Changing a nanobody against a PqqD family protein

The target is a PqqD family protein from Candidatus Helarchaeota archaeon.

Target sequence: MIIEDYALKPSHLGEKVGLNAAERTIFLKNEDGNVSEVLPLVYILWRKANGVNSLEDIIEYTIQRTQKKRDFVVKIVTDVFSNLKENKLIDI

Starting nanobody, numbered sequentially along the chain: QVQLQESGGGLVQAGGSLRLSCAGSGRLIGIFAMAWFRQAPGKEREFVSSISRVDGSTVYRDSVKGRFTIARDNAANAVYLQMNSLKPEDTAVYYCAAILLEGRFAYWGQGTQVTVSS

Co-folded model of the target and the binder:
């Protein structure tokens, strides 16, 4: 899936159900009961998808947090949200 | 838990070909790229090639450019290394690893032996 409309306002689905402290990962469960393991930046972006923040807002946040170039951040954010959608963890 | 597994190694004559496979990244979200490393006896582990999960861009060690090709199968969640025109200097244990969004290498596989005879 290719995400090209950055005015979209995604909403996260599912819930945090635990973490793996040794690997520094977070477990997110979707509404079907399937559990995904996500890295901390992915968890933060998932939380930022609150139905109010646009993808553009989330991209700008990620630029400020990572200090990476916009072109790189756009690829990361869109890839992350495509994976979250595939795992039914985001409504976009 | 992510558990990477390499396969496809073996013994081959110089000038021959092998295809290595790496699978088992699971559904961990946050992997930026997949990479191949190799380690010959008594030497340090060295980078061979990588492919970005994000845009498919590839990087190769200079000594393998034009001979090795890295590819990703998104549906199979697997990464391949096609190795052509093999030389005795390519003899090593080949490892795959994930490159995380923050740039660390993680989830190293157990390795697969490649031996290139004269």
């Amino acid at each position: 899936m290719i995400i090209e409309d950055y005015a979209l306002k995604p909403s996260h689905l599912g819930e945090k159900v635990g973490l793996n402290a040794a690997e520094r990962t977070i477990f997110l469960k979707n509404e079907d009961g399937n559990v995904s393991e996500v890295l901390p930046l992915v968890y933060i972006l998932w939380r930022k998808a609150n139905g109010v923040n646009s993808l553009e807002d989330i991209i700008e946040y990620t630029i400020q947090r990572t200090q990476k170039k916009r072109d790189f951040v756009v690829k990361i954010v869109t890839d992350v949200f495509s994976n979250l959608k595939e795992n039914k963890l985001i409504d976009i | 838990q992510v558990q990477l597994q390499e396969s496809g190694g073996g013994l081959v004559q110089a000038g021959g070909s092998l295809r290595l496979s790496c699978a088992g990244s699971g559904r961990l979200i946050g992997i930026f790229a997949m990479a191949w490393f190799r380690q010959a006896p008594g030497k340090e582990r060295e980078f061979v090639s990588s492919i970005s999960r994000v845009d498919g861009s590839t990087v190769y060690r200079d000594s393998v450019k034009g001979r090795f090709t890295i590819a990703r199968d998104n549906a199979a969640n697997a990464v391949y290394l096609q190795m052509n025109s093999l030389k005795p200097e390519d003899t090593a244990v080949y490892y795959c690893a994930a490159i995380l969004l923050e740039g660390r290498f993680a989830y190293w596989g157990q390795g697969t032996q490649v031996t290139v005879s004269s």

Every effect reported here rests on how a predictive model rates the interface, so both structures and outcomes are computed, not measured.

1. What does R27→K do in the nanobody's CDR1 loop? It is predicted to be neutral, and the starting design remains the current lead. Arginine only grazes the target's E37 and N87, while lysine makes no consistent contact. The positive charge is preserved, and there was probably little interaction to lose.

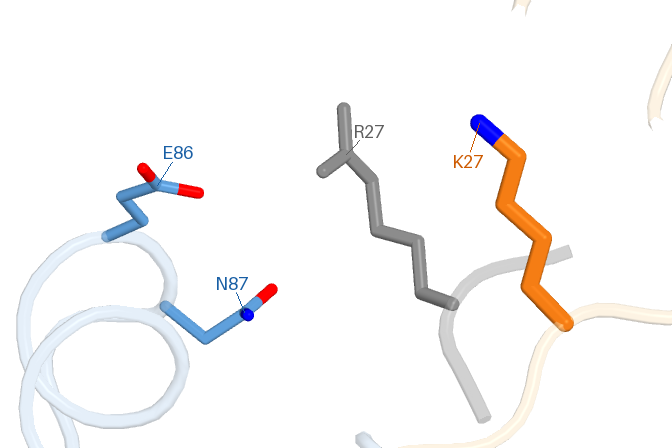
R27→K beside target E86 and N87, with the old side chain gray, the new one orange and target residues blue. Throughout, dashed lines are the polar contacts of just the one model drawn; the discussion ignores those that don't recur across predictions.

2. How do L28→I in CDR1 and E102→D in CDR3 fare together? The pair comes out ahead in the prediction and becomes the current lead. Leucine 28 lies against target E37, V38 and L39; isoleucine, which branches closer to the backbone, keeps E37 and L39. Neither acid at 102 touches the target consistently. These contacts do not explain the gain, and neither change can be credited alone.

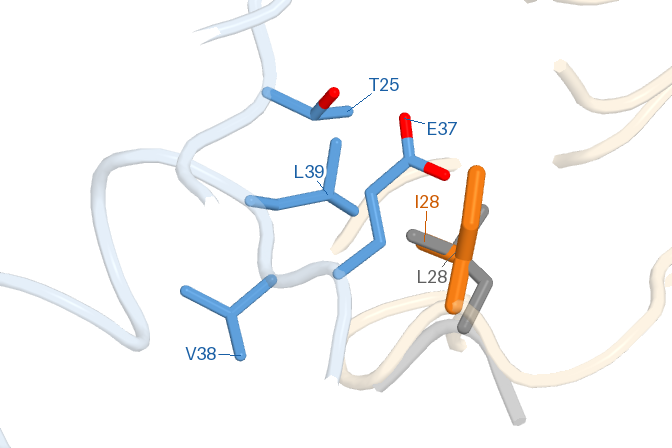
L28→I with target T25, E37, V38 and L39.

3. What happens with V54→I in CDR2? The prediction is essentially unchanged, so valine stays. Valine rests against target K75 and D79, and the slightly longer isoleucine against D79 alone. Extra hydrocarbon may have little to offer beside these charged residues.

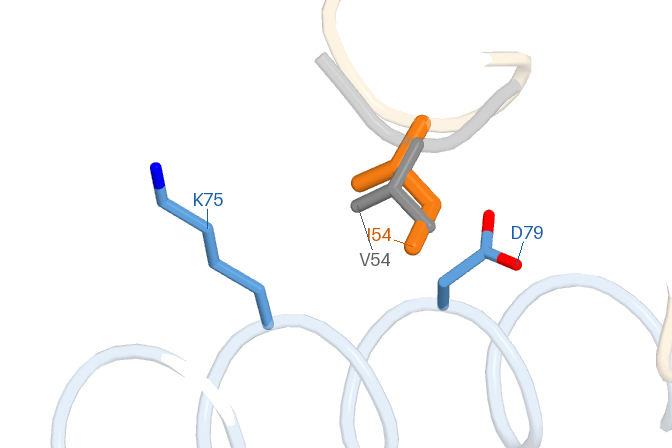
V54→I with target K75 and D79.

4. What comes of F32→Y in CDR1 with L100→S and A106→P in CDR3? The combination is predicted to be beneficial and is carried forward. Tyrosine keeps phenylalanine's contact with target F72 and adds I76, an aromatic ring suiting these nonpolar helix residues. Serine 100 brushes target L39 as lightly as leucine did. Position 106 makes no lasting contact either way, though the nanobody's neighboring Y107 now meets L39. Broader packing or a loop stiffened by proline could contribute, but the trial cannot separate them.

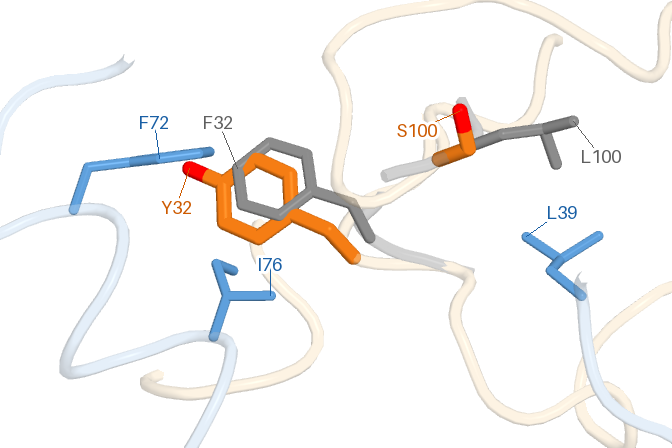
F32→Y and L100→S with target L39, F72 and I76.

5. How does V54→I behave in this new background? It is again predicted to be neutral and is not kept. Isoleucine trades valine's contact with target K75 for one with I76 while staying against D79. The position appears to accept either branched side chain.

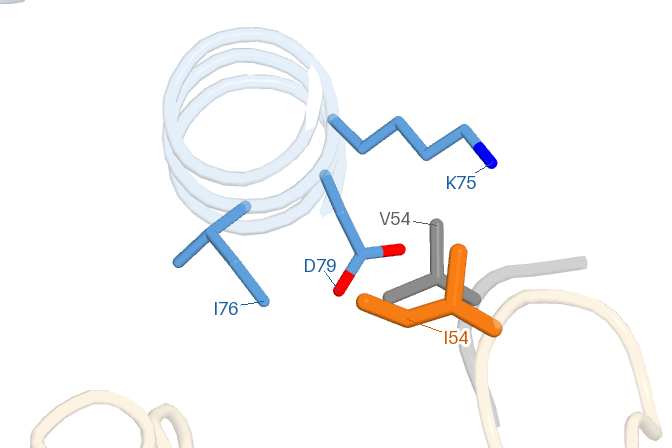
V54→I with target K75, I76 and D79.

6. What is the effect of I99→Y in CDR3? It is expected to enhance affinity, and this design becomes the current lead. Neither residue at 99 contacts the target consistently. Elsewhere, the nanobody's Q1 forms a backbone-to-backbone hydrogen bond with target A22, and its Q3 settles against E23 with a hydrogen bond involving backbone. Meanwhile, nanobody Y107 loses its hydrogen bond and packing with E23, and L101 leaves target L41. The benefit seems indirect, perhaps because the larger ring shifts how the nanobody sits.

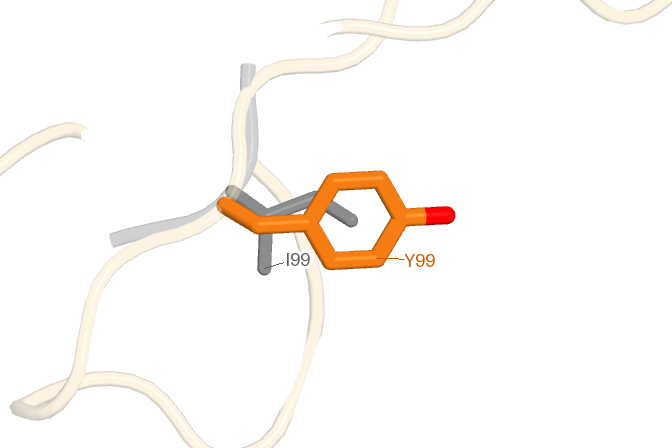
I99→Y, with no target residue close enough to be drawn.

7. What follows from I29→F and Y32→H in CDR1 plus D55→E in CDR2? The variant falls far behind in the prediction and is dropped. It cannot be placed reliably on the target, so only the old contacts offer clues. I29 makes backbone-to-backbone hydrogen bonds with target E37 and L39 and nestles against V38, V42 and N83, a site phenylalanine might crowd. Histidine offers target F72 and I76 a smaller, more polar ring than tyrosine. D55 has no regular partner in the current lead, and the blame cannot be assigned to any one change.

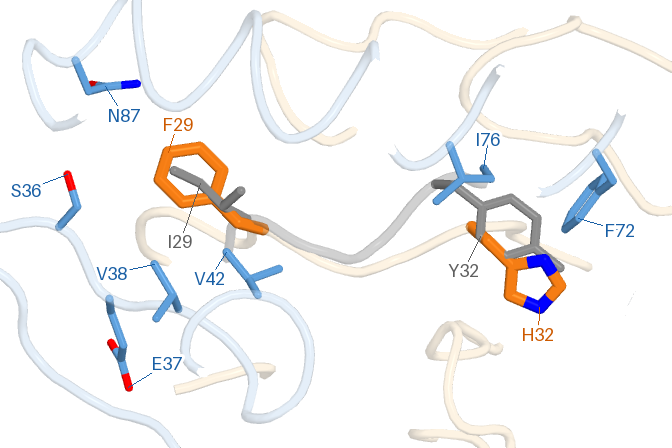
I29→F and Y32→H with target S36, E37, V38, V42, F72, I76 and N87.

8. How does L101→F in CDR3 compare? It is predicted to be deleterious, so leucine stays. Leucine touches target K68, F72 and I76. Phenylalanine gives up K68, keeps F72 and I76, and reaches L41, V42, L45 and T62. Wider contact is therefore no guarantee of a better fit; the rigid ring may be awkward to accommodate in this largely hydrophobic patch.

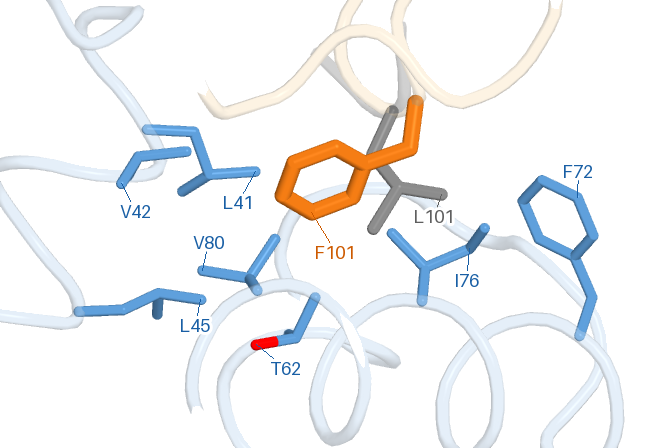
L101→F with target L41, V42, L45, T62, F72, I76 and V80.

9. What about Y32→Q in CDR1 together with L101→E in CDR3? This is expected to reduce affinity sharply, and neither change is kept. No dependable binding arrangement emerges. Both original residues cover target F72 and I76, with L101 also touching K68. An amide and a carboxylate are costly to strip of water, so they probably suit that greasy surface poorly, although their separate effects are unknown.

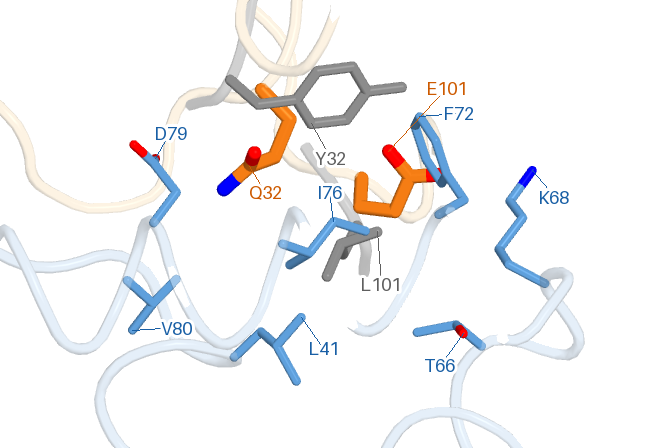
L101→E and Y32→Q with target L41, T66, K68, F72, I76, D79 and V80.

10. Where do R27→H in CDR1 and S100→M in CDR3 leave the design? It comes out far behind in the prediction, and the current lead stands. R27 by now forms salt bridges with target E23 and E37, whereas histidine only hydrogen-bonds to E37. Methionine presses against target L39, which serine merely skims. Nanobody I29 gains target V80 and L101 regains L41, but the Q3 hydrogen bond to E23 disappears, as do the contacts of nanobody I31 with L39 and L101 with F72. Lost charge, added bulk or both could be responsible.

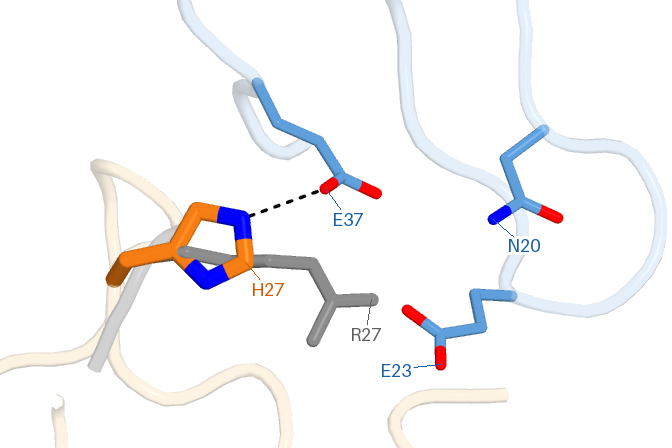
R27→H with target N20, E23 and E37.

11. What does I28→W do in CDR1? It is predicted to be strongly deleterious and is discarded. Isoleucine here lies across target T25, E37, V38 and L39, while the tryptophan variant finds no trustworthy placement. With only this residue altered, a plausible inference is that the large indole cannot fit so close to the backbone hydrogen bonds of nanobody I29.

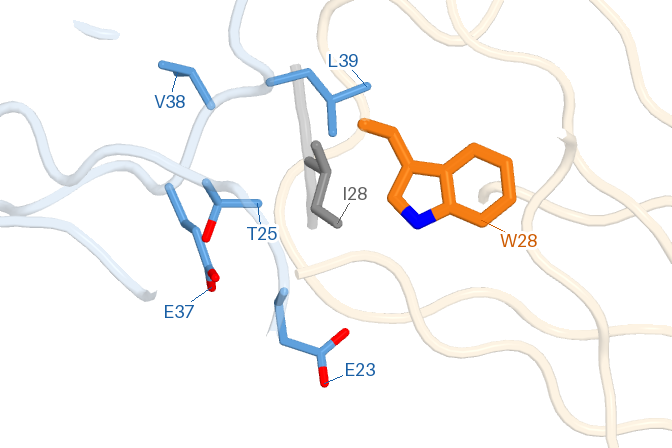
I28→W with target E23, T25, E37, V38 and L39.

12. How do R53→L in CDR2 and G103→R in CDR3 turn out? They come out ahead in the prediction, and both join the current lead. Arginine 53 has no stable contact at this stage, and leucine only grazes target D79. Position 103 stays out of regular contact. Nanobody S25 gains a hydrogen bond to target E23 and L101 returns to L41, while R27 loses its salt bridges to E23 and E37. The gain may be indirect, and those bridges appear dispensable in this design.

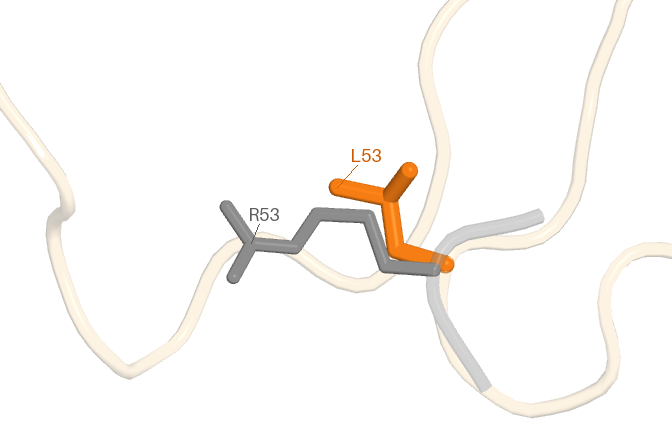
R53→L, with no target residue close enough to be drawn.

13. What results from I28→T and I29→V in CDR1 with L101→N in CDR3? A large reduction in affinity is expected, and the changes are rejected. The variant's position on the target is uncertain. In the current lead, nanobody I28 and I29 cover the target surface around E37 to L39, and L101 meets L41, F72 and I76. Threonine and asparagine add polarity, and valine shortens a packed side chain, so the likely cause is lost hydrophobic contact at one or more of these sites.

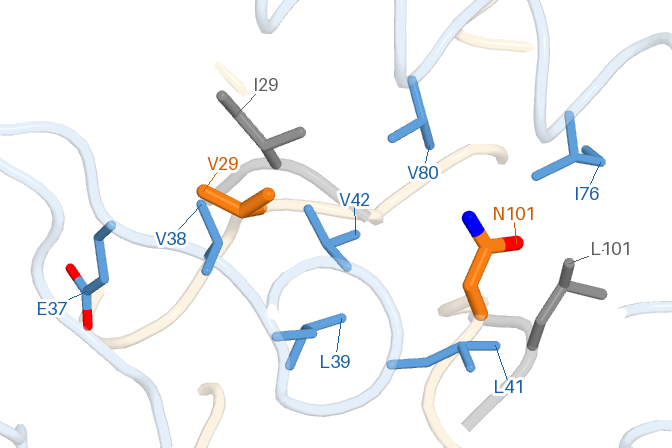
I29→V and L101→N, laid onto the earlier design's pose, with target E37, V38, L39, L41, V42, I76 and V80.

14. What happens when I28→L in CDR1 and D102→E in CDR3 restore the starting residues? The pair is predicted to be deleterious, so I28 and D102 stay. Leucine touches the same target residues as isoleucine. D102 now rests against target L41 and hydrogen-bonds to its backbone; the longer glutamate does both and also reaches L39 and P40. Nanobody Q3, however, loses its hydrogen bond to target E23. The result agrees with trial 2, again without showing which position matters.

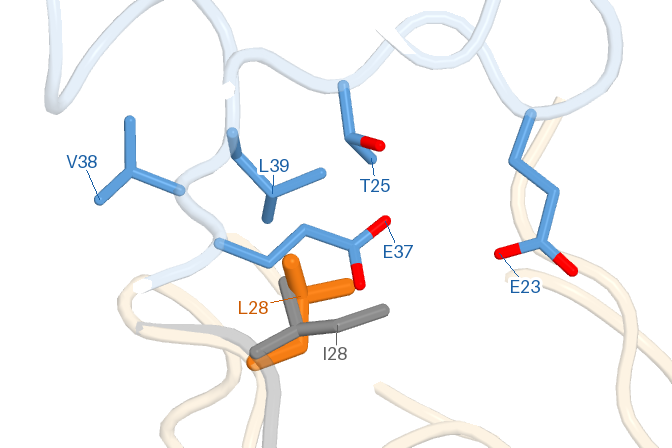
I28→L with target E23, T25, E37, V38 and L39.

15. How do S100→K and R104→I in CDR3 fare? They land far behind in the prediction and are not adopted. Lysine leans on target L39 more fully than serine, and neither residue at 104 makes a persistent contact. Nanobody D102 loses its hydrogen bond to the backbone of target L41. A long side chain at 100 may displace the loop, though R104→I could also contribute.

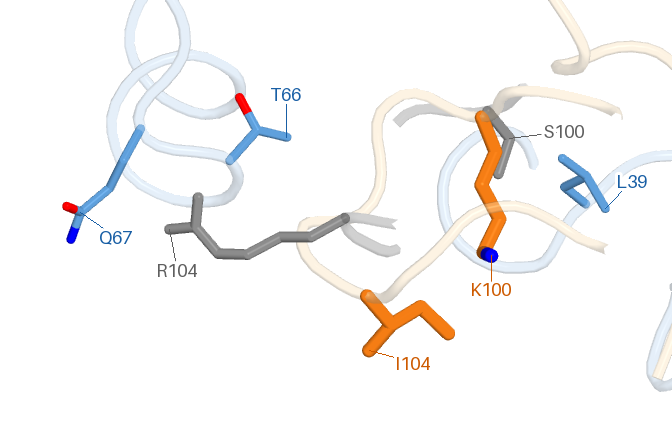
S100→K and R104→I with target L39, T66 and Q67.

16. What is the effect of I28→Y in CDR1 with S100→W in CDR3? The combination is predicted to be strongly deleterious, leaving the current lead in place. Tyrosine keeps target T25, E37 and L39, loses V38, and both touches and hydrogen-bonds to E23. Tryptophan extends serine's faint contact into packing against target L39 and L41. Nanobody D102 gains a salt bridge with target R65 but loses its bond to the L41 backbone. Either ring may be too bulky for its site.

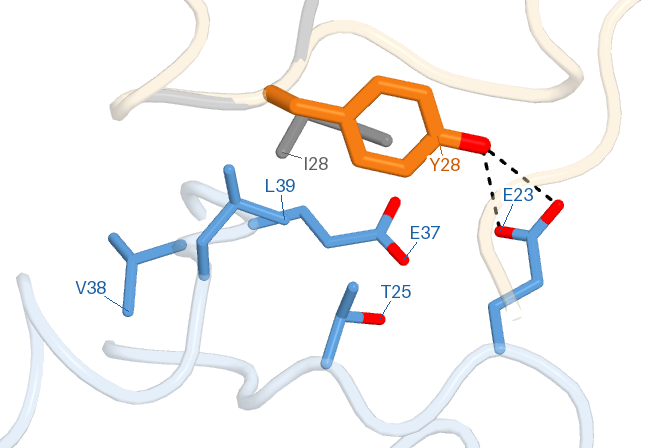
I28→Y with target E23, T25, E37, V38 and L39.

The best design overall comes from trial 12 and carries L28→I, F32→Y, R53→L, I99→Y, L100→S, E102→D, G103→R and A106→P. It is far ahead of the start in the prediction, with a confidently modelled interface.

Final sequence: QVQLQESGGGLVQAGGSLRLSCAGSGRIIGIYAMAWFRQAPGKEREFVSSISLVDGSTVYRDSVKGRFTIARDNAANAVYLQMNSLKPEDTAVYYCAAYSLDRRFPYWGQGTQVTVSS

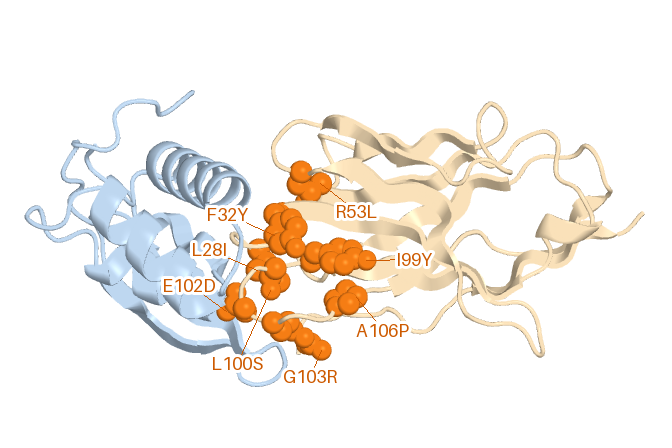
The final complex, with the target pale blue, the nanobody pale orange and side chains that differ from the start as orange spheres.

For this target, the predictions favor a CDR1 that runs along target E37 to L39, with nanobody I29 supplying backbone hydrogen bonds, isoleucines at 28 and 29 packing closely, and I31 meeting L39. They favor tyrosine at nanobody position 32 and leucine at 101 over target F72 and I76, with the leucine also reaching L41. A small serine at 100 and an aspartate at 102, bonded to the target's L41 backbone, accompany the best result. Nanobody Q1, Q3 and S25 add hydrogen bonds at target A22 and E23, while position 54 accepts valine or isoleucine beside D79. Tyrosine at 99 is favored despite having no steady contact of its own.

The predictions argue most directly against tryptophan at nanobody position 28 and phenylalanine at 101. On the weaker evidence of combined changes, they also disfavor replacing I29, polar substitutes at 28, 32 or 101, and large side chains at 100, even where these add contacts.